# Substitutions in a minibinder against a DUF1825 domain-containing protein

The binder covered a long, helical surface of its target, a DUF1825 domain-containing protein. Leucine, methionine and phenylalanine made much of that surface hydrophobic, with a polar patch of glutamines among them and a few charged residues around them. The 63-residue minibinder met it with two helices joined by a loop.

Target sequence: MSFFQSELVRGDIQEMIELQQFCFRSAMNFVLLNDERKLDYIDKLELLIEKQKLFHFRIKLSEDPEAKSVLESMKQGIVMLGATPDMTIEEMFDELLEKVVVMRQQLEAKG

Starting binder sequence: SVLGNFLLTIILTNMVSDLLDVMGDPDFEKLAAEIFKKAGKKYDKMMAFDEDFLKKMKKIRGQ

Here is the predicted structure of the unmutated complex.
Amino acid sequence: MSFFQSELVRGDIQEMIELQQFCFRSAMNFVLLNDERKLDYIDKLELLIEKQKLFHFRIKLSEDPEAKSVLESMKQGIVMLGATPDMTIEEMFDELLEKVVVMRQQLEAKG
Amino acid sequence: SVLGNFLLTIILTNMVSDLLDVMGDPDFEKLAAEIFKKAGKKYDKMMAFDEDFLKKMKKIRGQ
Repeated sequence: MSFFQSELVRGDIQEMIELQQFCFRSAMNFVLLNDERKLDYIDKLELLIEKQKLFHFRIKLSEDPEAKSVLESMKQGIVMLGATPDMTIEEMFDELLEKVVVMRQQLEAKG
Repeated sequence: SVLGNFLLTIILTNMVSDLLDVMGDPDFEKLAAEIFKKAGKKYDKMMAFDEDFLKKMKKIRGQ
């Protein structure tokens, strides 16, 4: 059975897709959200990052060629978006979560 | 795709972070437009990258 054919993996992917759809729509309207809605978005974004981090760990443990291809493409993709060639995916997740902390602090300070 | 989901999260997090940094600036509307434009360019790159990845994945499965 391939990594991506597992019911557990497919369920996790569906959860991330649904959460991303919410996050994408809210990000497009972010300026118009009141502070409560902005904080709710930040919470949802944090949840999405955490789910992706866990999923990445499961990909790393897999010997499936499809999972290895996803992992390689994730490494290339962060460089395409501007990361240094030596940045690990783990460091990228840590950076994103640090930004979430800063963003939450910025919103709470304005309150 | 999972890959696109991951890359989009990076784009959106950076976009929202940038928006918060300029919120309250007298030039906010101009700065926000530039932030959205930058994110849009990265989104287009991501879409092309994800499309190429899906072609590679078909080769692994069916080839």

Nothing was measured in a lab: the structures were computed, and each effect was judged from the predicted interface. Each candidate was made from the best design so far, the incumbent, and compared with it.

## Candidate 1: P26E

With P26E, the binder ranked about level with the starting design, which remained the incumbent. The position lay in the binder's loop, where neither proline nor glutamate had lasting contact with the target. Trading a rigid ring for a flexible, charged side chain apparently mattered little there.

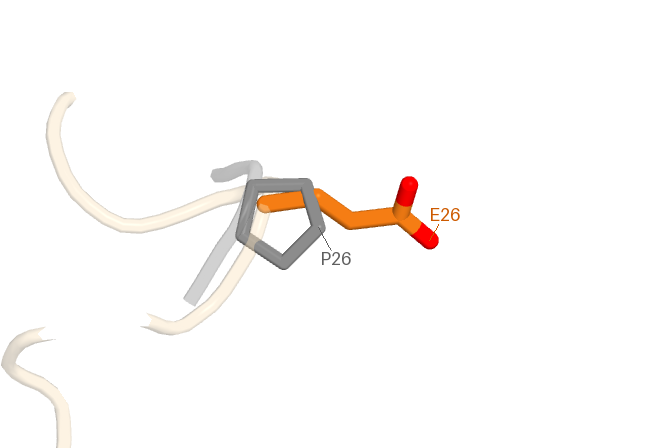
P26E, with the old side chain gray and the new one orange; target residues, blue in close-ups, were too distant to be drawn. Here and below, any dashes link polar atoms that lie close in one sampled model; the description keeps to bonds found in a majority of the models.

## Candidate 2: F6Y and L20M

F6Y and L20M, both in helix 1, left predicted affinity about the same and were not kept. Binder F6 had rested against target M74, I78, I89 and F93. Tyrosine exchanged I78 and I89 for target Q52 and I59, and hydrogen-bonded to the backbone of target H56. Binder M20 kept leucine's contacts with target F30, M103 and L107 and added Q106, while binder D21 lost its hydrogen bond to that glutamine. Gains and losses may have cancelled.

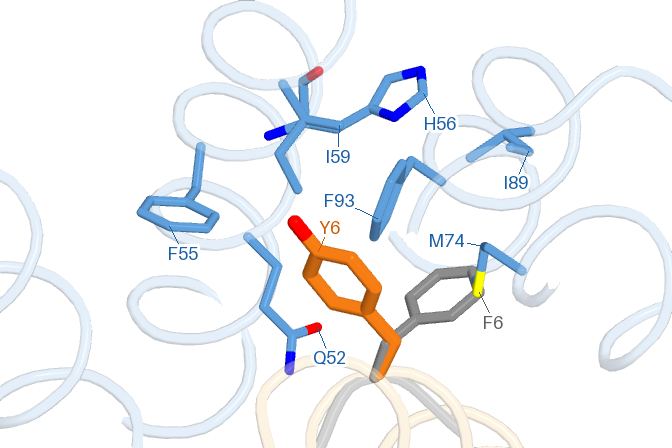
F6Y among target Q52, F55, H56, I59, M74, I89 and F93.

## Candidate 3: V22K and E34K

V22K in helix 1 and E34K in helix 2 made a better predicted binder, which became the incumbent. Neither position engaged the target consistently, before or after, though binder M23 in the loop newly reached target V31. The pair made the binder more positive and removed a possibly exposed valine, which might have helped its fold or electrostatics. The contacts did not settle the cause, and neither substitution was tested alone.

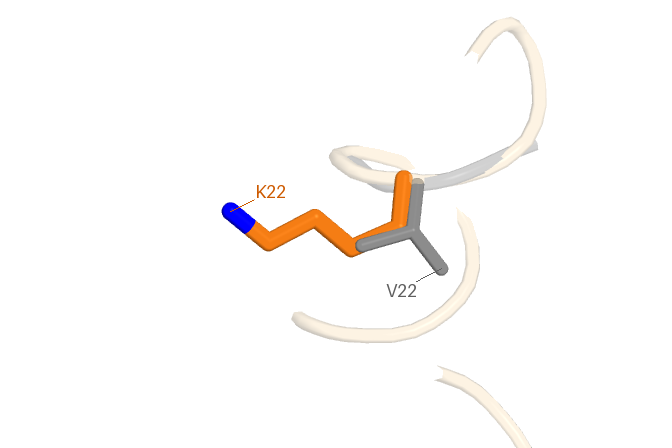
V22K, with no target residue near enough to be drawn.

## Candidate 4: K45I

K45I made no appreciable difference to the ranking and was set aside. In helix 2, lysine and isoleucine both lay against target M80. The hydrocarbon stem of lysine probably already supplied what that methionine needed, leaving little for a fully hydrophobic residue to add.

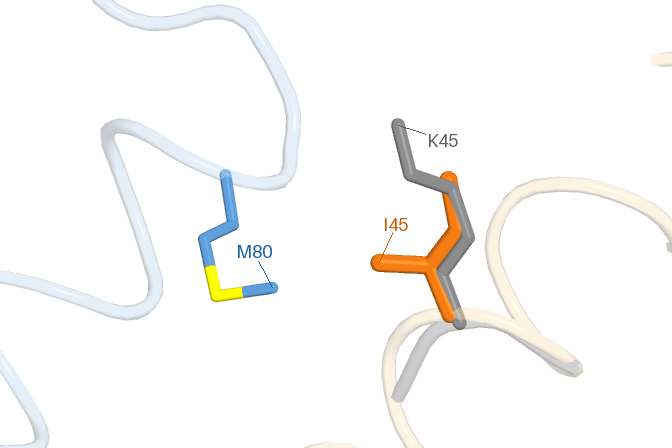
K45I beside target M80.

## Candidate 5: T9S

Predicted affinity fell with T9S, so threonine stayed. From helix 1, binder T9 had hydrogen-bonded to target Q20 and Q52 and touched target I49. Serine kept the Q52 bond, lost the Q20 bond and met target L48 instead of I49. The backbone of binder N5 also lost its bond to target Q20. Threonine's methyl group may have held the hydroxyl where it could serve both glutamines.

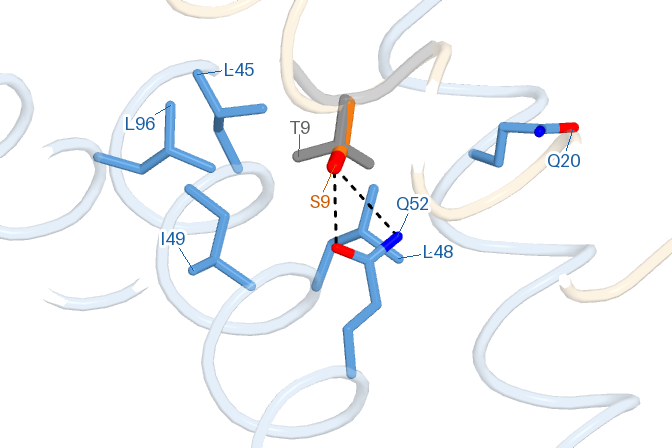
T9S with target Q20, L45, L48, I49, Q52 and L96.

## Candidate 6: L7E and F36Y

The candidate carrying L7E and F36Y ranked worse and was dropped. In helix 1, glutamate occupied leucine's place against target G77 and L81, putting a charge on a nonpolar patch, and binder N5 came away from target M16. In helix 2, tyrosine kept phenylalanine's contact with target M28, adding target V31 and a hydrogen bond to the backbone of target A27. The glutamate seemed the likelier cause, although the pairing left that unproven.

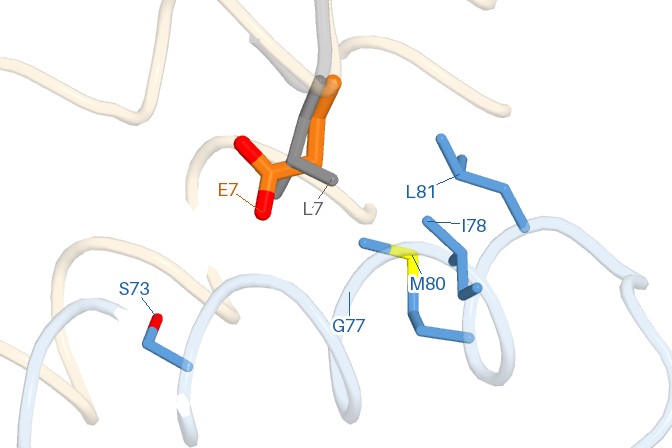
L7E with target S73, G77, I78, M80 and L81.

## Candidate 7: I11V

I11V brought neither a predicted gain nor a loss, and the incumbent stood. Valine, a carbon shorter than isoleucine, still reached target L81 from helix 1, and binder F6 picked up target M92. The extra carbon appeared dispensable.

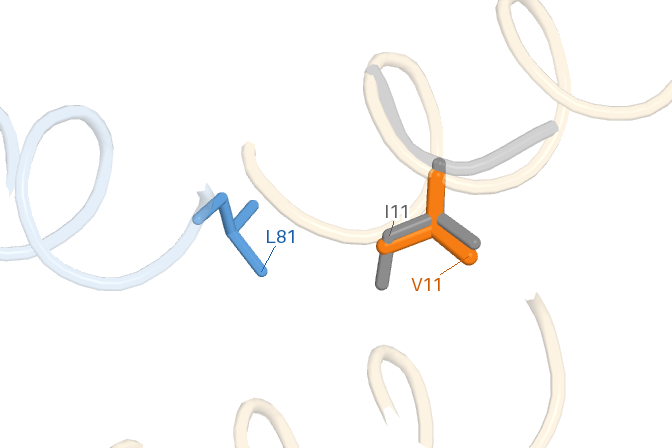
I11V next to target L81.

## Candidate 8: L7P

L7P gave a poorer predicted binder and was discarded. Proline retained leucine's contacts with target G77 and L81 and even added M80. Nearby, however, binder L3 lost target M74, and binder N5 lost both its packing and its hydrogen bond with target M16. Proline lacks the amide hydrogen that a helix uses for its backbone bonding, so it plausibly distorted the start of helix 1.

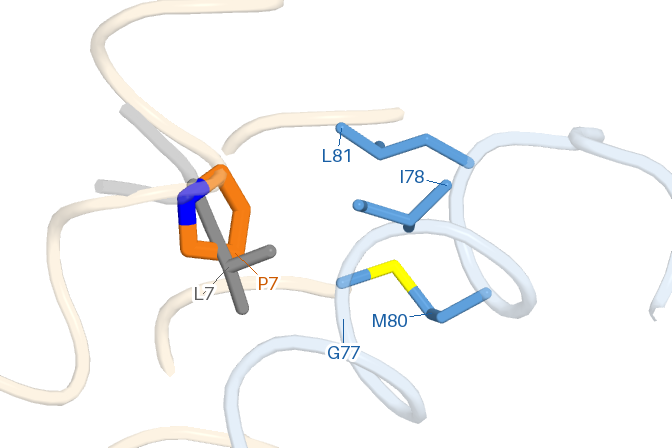
L7P against target G77, I78, M80 and L81.

## Candidate 9: D21H and K45M

Together, D21H and K45M produced a predicted loss, and neither was carried forward. Binder D21, late in helix 1, had hydrogen-bonded to target Q106, which histidine only grazed. In helix 2, methionine lay on target M80 as lysine had. Binder L12 and V16 also lost target A27. The neutral result of K45I pointed toward the histidine, but the missing bond was an incomplete explanation, since candidate 2 had lost it without ranking worse.

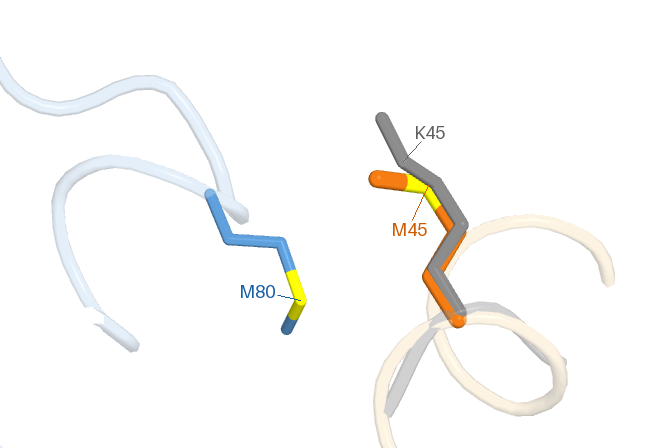
K45M alongside target M80.

## Candidate 10: K42L

Predicted affinity held steady with K42L, which was not adopted. Binder K42 in helix 2 had leaned on target L81 and donated a hydrogen bond to its backbone, whereas leucine kept only the packing. The bond may have been worth little, as is common where water can compete for the same groups.

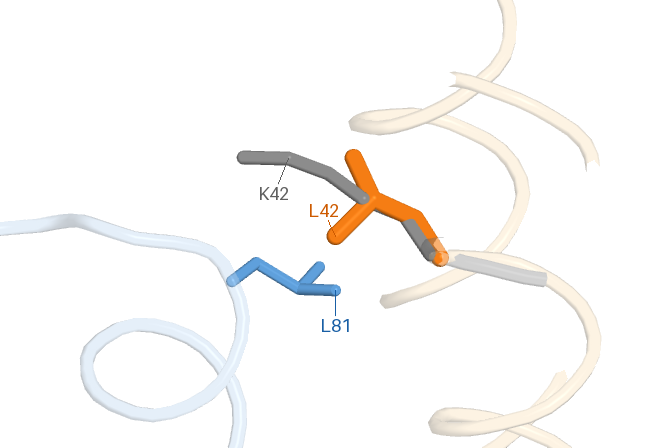
K42L near target L81.

## Candidate 11: G4R

G4R ranked better and joined V22K and E34K in the incumbent. Neither glycine nor arginine made persistent contact with the target, so the contacts did not explain the gain. Glycine is flexible and a poor helix former, while arginine favors helices. The substitution may therefore have steadied the start of helix 1, next to the interface residues N5 and F6 of the binder.

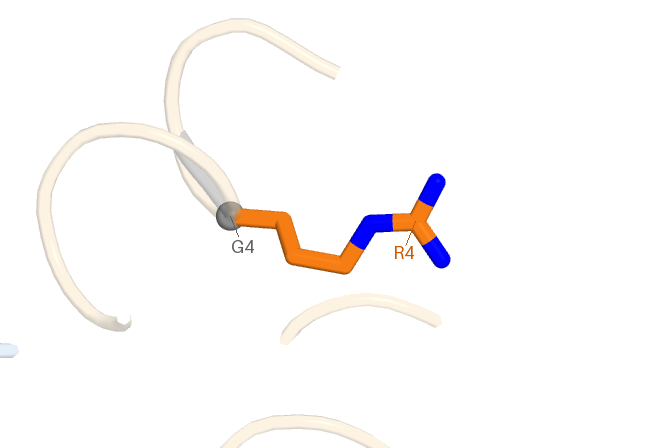
G4R, with no target residue within drawing range.

## Candidate 12: T9I

T9I lowered predicted affinity, and the incumbent kept its threonine. Isoleucine nestled against target L48, I49 and Q52 but had no hydroxyl to bond with target Q20 and Q52. The backbone of binder N5 lost its bonds to the same glutamines. Read alongside T9S, this suggested that the site needed both the hydroxyl and the branched shape of threonine, as each replacement offered only one.

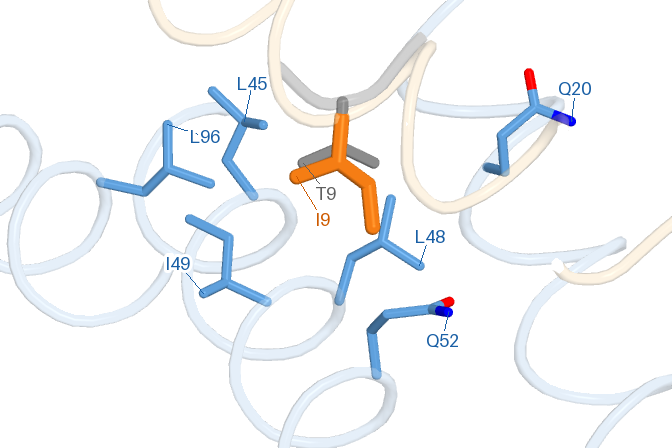
T9I surrounded by target Q20, L45, L48, I49, Q52 and L96.

## Candidate 13: R61E

The charge reversal R61E ranked about the same as the incumbent and was not retained. Near the end of helix 2, arginine had formed a salt bridge with target E66, and glutamate instead put a like charge close to it. Repulsion might have been expected to hurt, but solvent screening and a mobile helix end could have softened it.

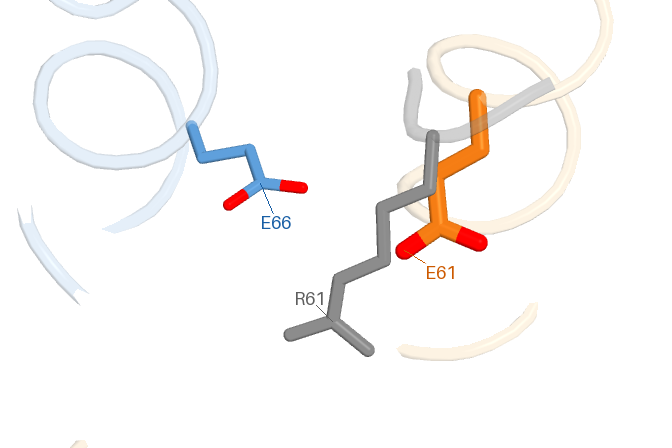
R61E close to target E66.

## Candidate 14: F6M

F6M yielded a comparable predicted binder, leaving the incumbent in place. Methionine held on to target M74 and F93 and traded target I78 and I89 for Q52, F55 and H56. Binder V2 shifted from target I13 to F4 and V70, and binder I10 lost target L96. The pocket seemed able to accommodate a flexible hydrophobic chain in place of a ring.

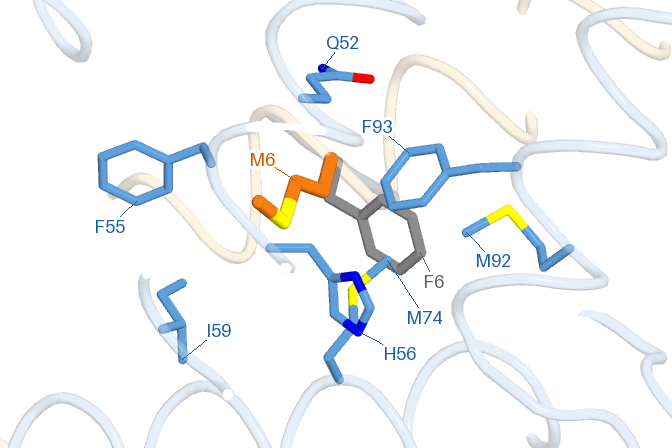
F6M amid target Q52, F55, H56, I59, M74, M92 and F93.

## Candidate 15: F6L and R61F

Combining F6L with R61F left the ranking essentially unchanged, and neither was kept. Binder L6 preserved contact with target M74 and F93 and reached M92, while binder L7 and I10 took over target I78. Binder F61 gave up the salt bridge and spread across target P65, E66 and S69. Compensation between the two was possible, but the result matched the tolerance both positions had already shown.

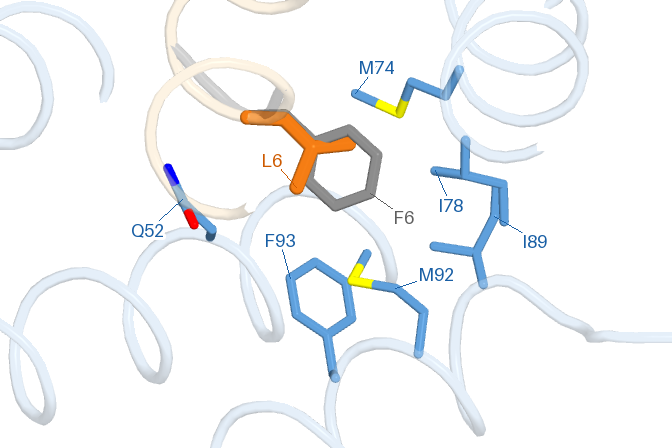
F6L with target Q52, M74, I78, I89, M92 and F93.

## Candidate 16: L7I and R61I

A predicted loss followed from L7I with R61I, and the incumbent stayed. Binder I7 touched target G77 and L81, as leucine had, along with M80. Binder I61 had no stable hold on the target, where arginine had paired with target E66, and binder L20 lost target Q106. Because other candidates had shed that salt bridge harmlessly, L7I was the stronger suspect, though it was never isolated. Isoleucine branches next to the backbone and may have fitted this helical position less well.

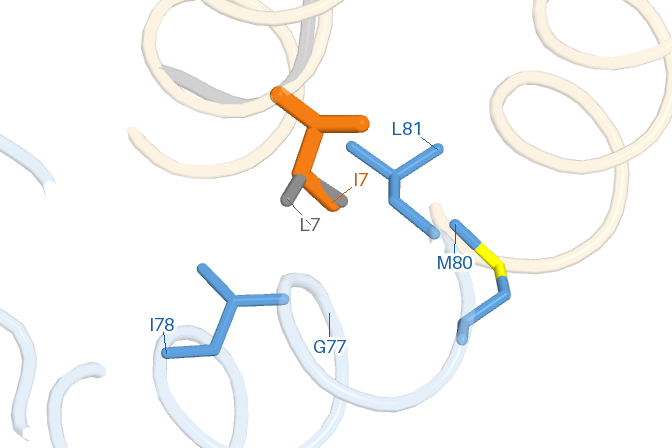
L7I facing target G77, I78, M80 and L81.

## The final design

The best design was candidate 11, carrying G4R, V22K and E34K. It ranked far better than the start, and its interface was predicted with confidence.

Final binder sequence: SVLRNFLLTIILTNMVSDLLDKMGDPDFEKLAAKIFKKAGKKYDKMMAFDEDFLKKMKKIRGQ

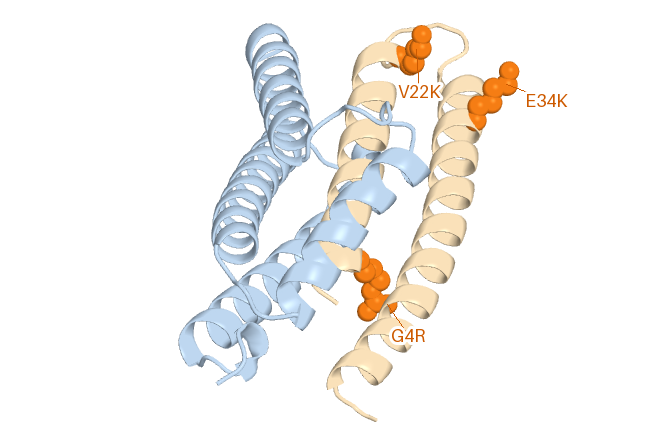
The whole final complex, with the target pale blue, the binder pale orange and the side chains changed by G4R, V22K and E34K as orange spheres.

## What the predictions favored

Helix 1 carried most of the modelled interface. Binder F6 and I10 filled the hydrophobic region around target M74, M92, F93 and L96, while binder L12, M15, V16 and L20 covered target F24, A27, F30 and M103. Helix 2 added F49 and F53 along the target helix running through S69 to M80. Of these binder positions, only 6 and 20 were varied.

The predictions favored threonine at binder position 9, bonding alongside binder N5 to target Q20 and Q52, and disfavored both serine and isoleucine there. At binder position 7 they favored leucine, a nonpolar helix former, against target G77 and L81. Proline was the clearest thing to avoid, while glutamate and isoleucine lost only in paired substitutions. Keeping binder D21 opposite target Q106 had similarly indirect support.

Other binder positions were permissive. Position 6 accepted several sizeable, largely hydrophobic side chains, position 11 accepted valine, and position 61 did not need its salt bridge. Making position 42 or 45 hydrophobic brought no predicted gain. The gains came from positions without steady target contact, where the predictions favored arginine over glycine at 4 and the pair of lysines at 22 and 34, possibly because these supported the helices that presented the interface.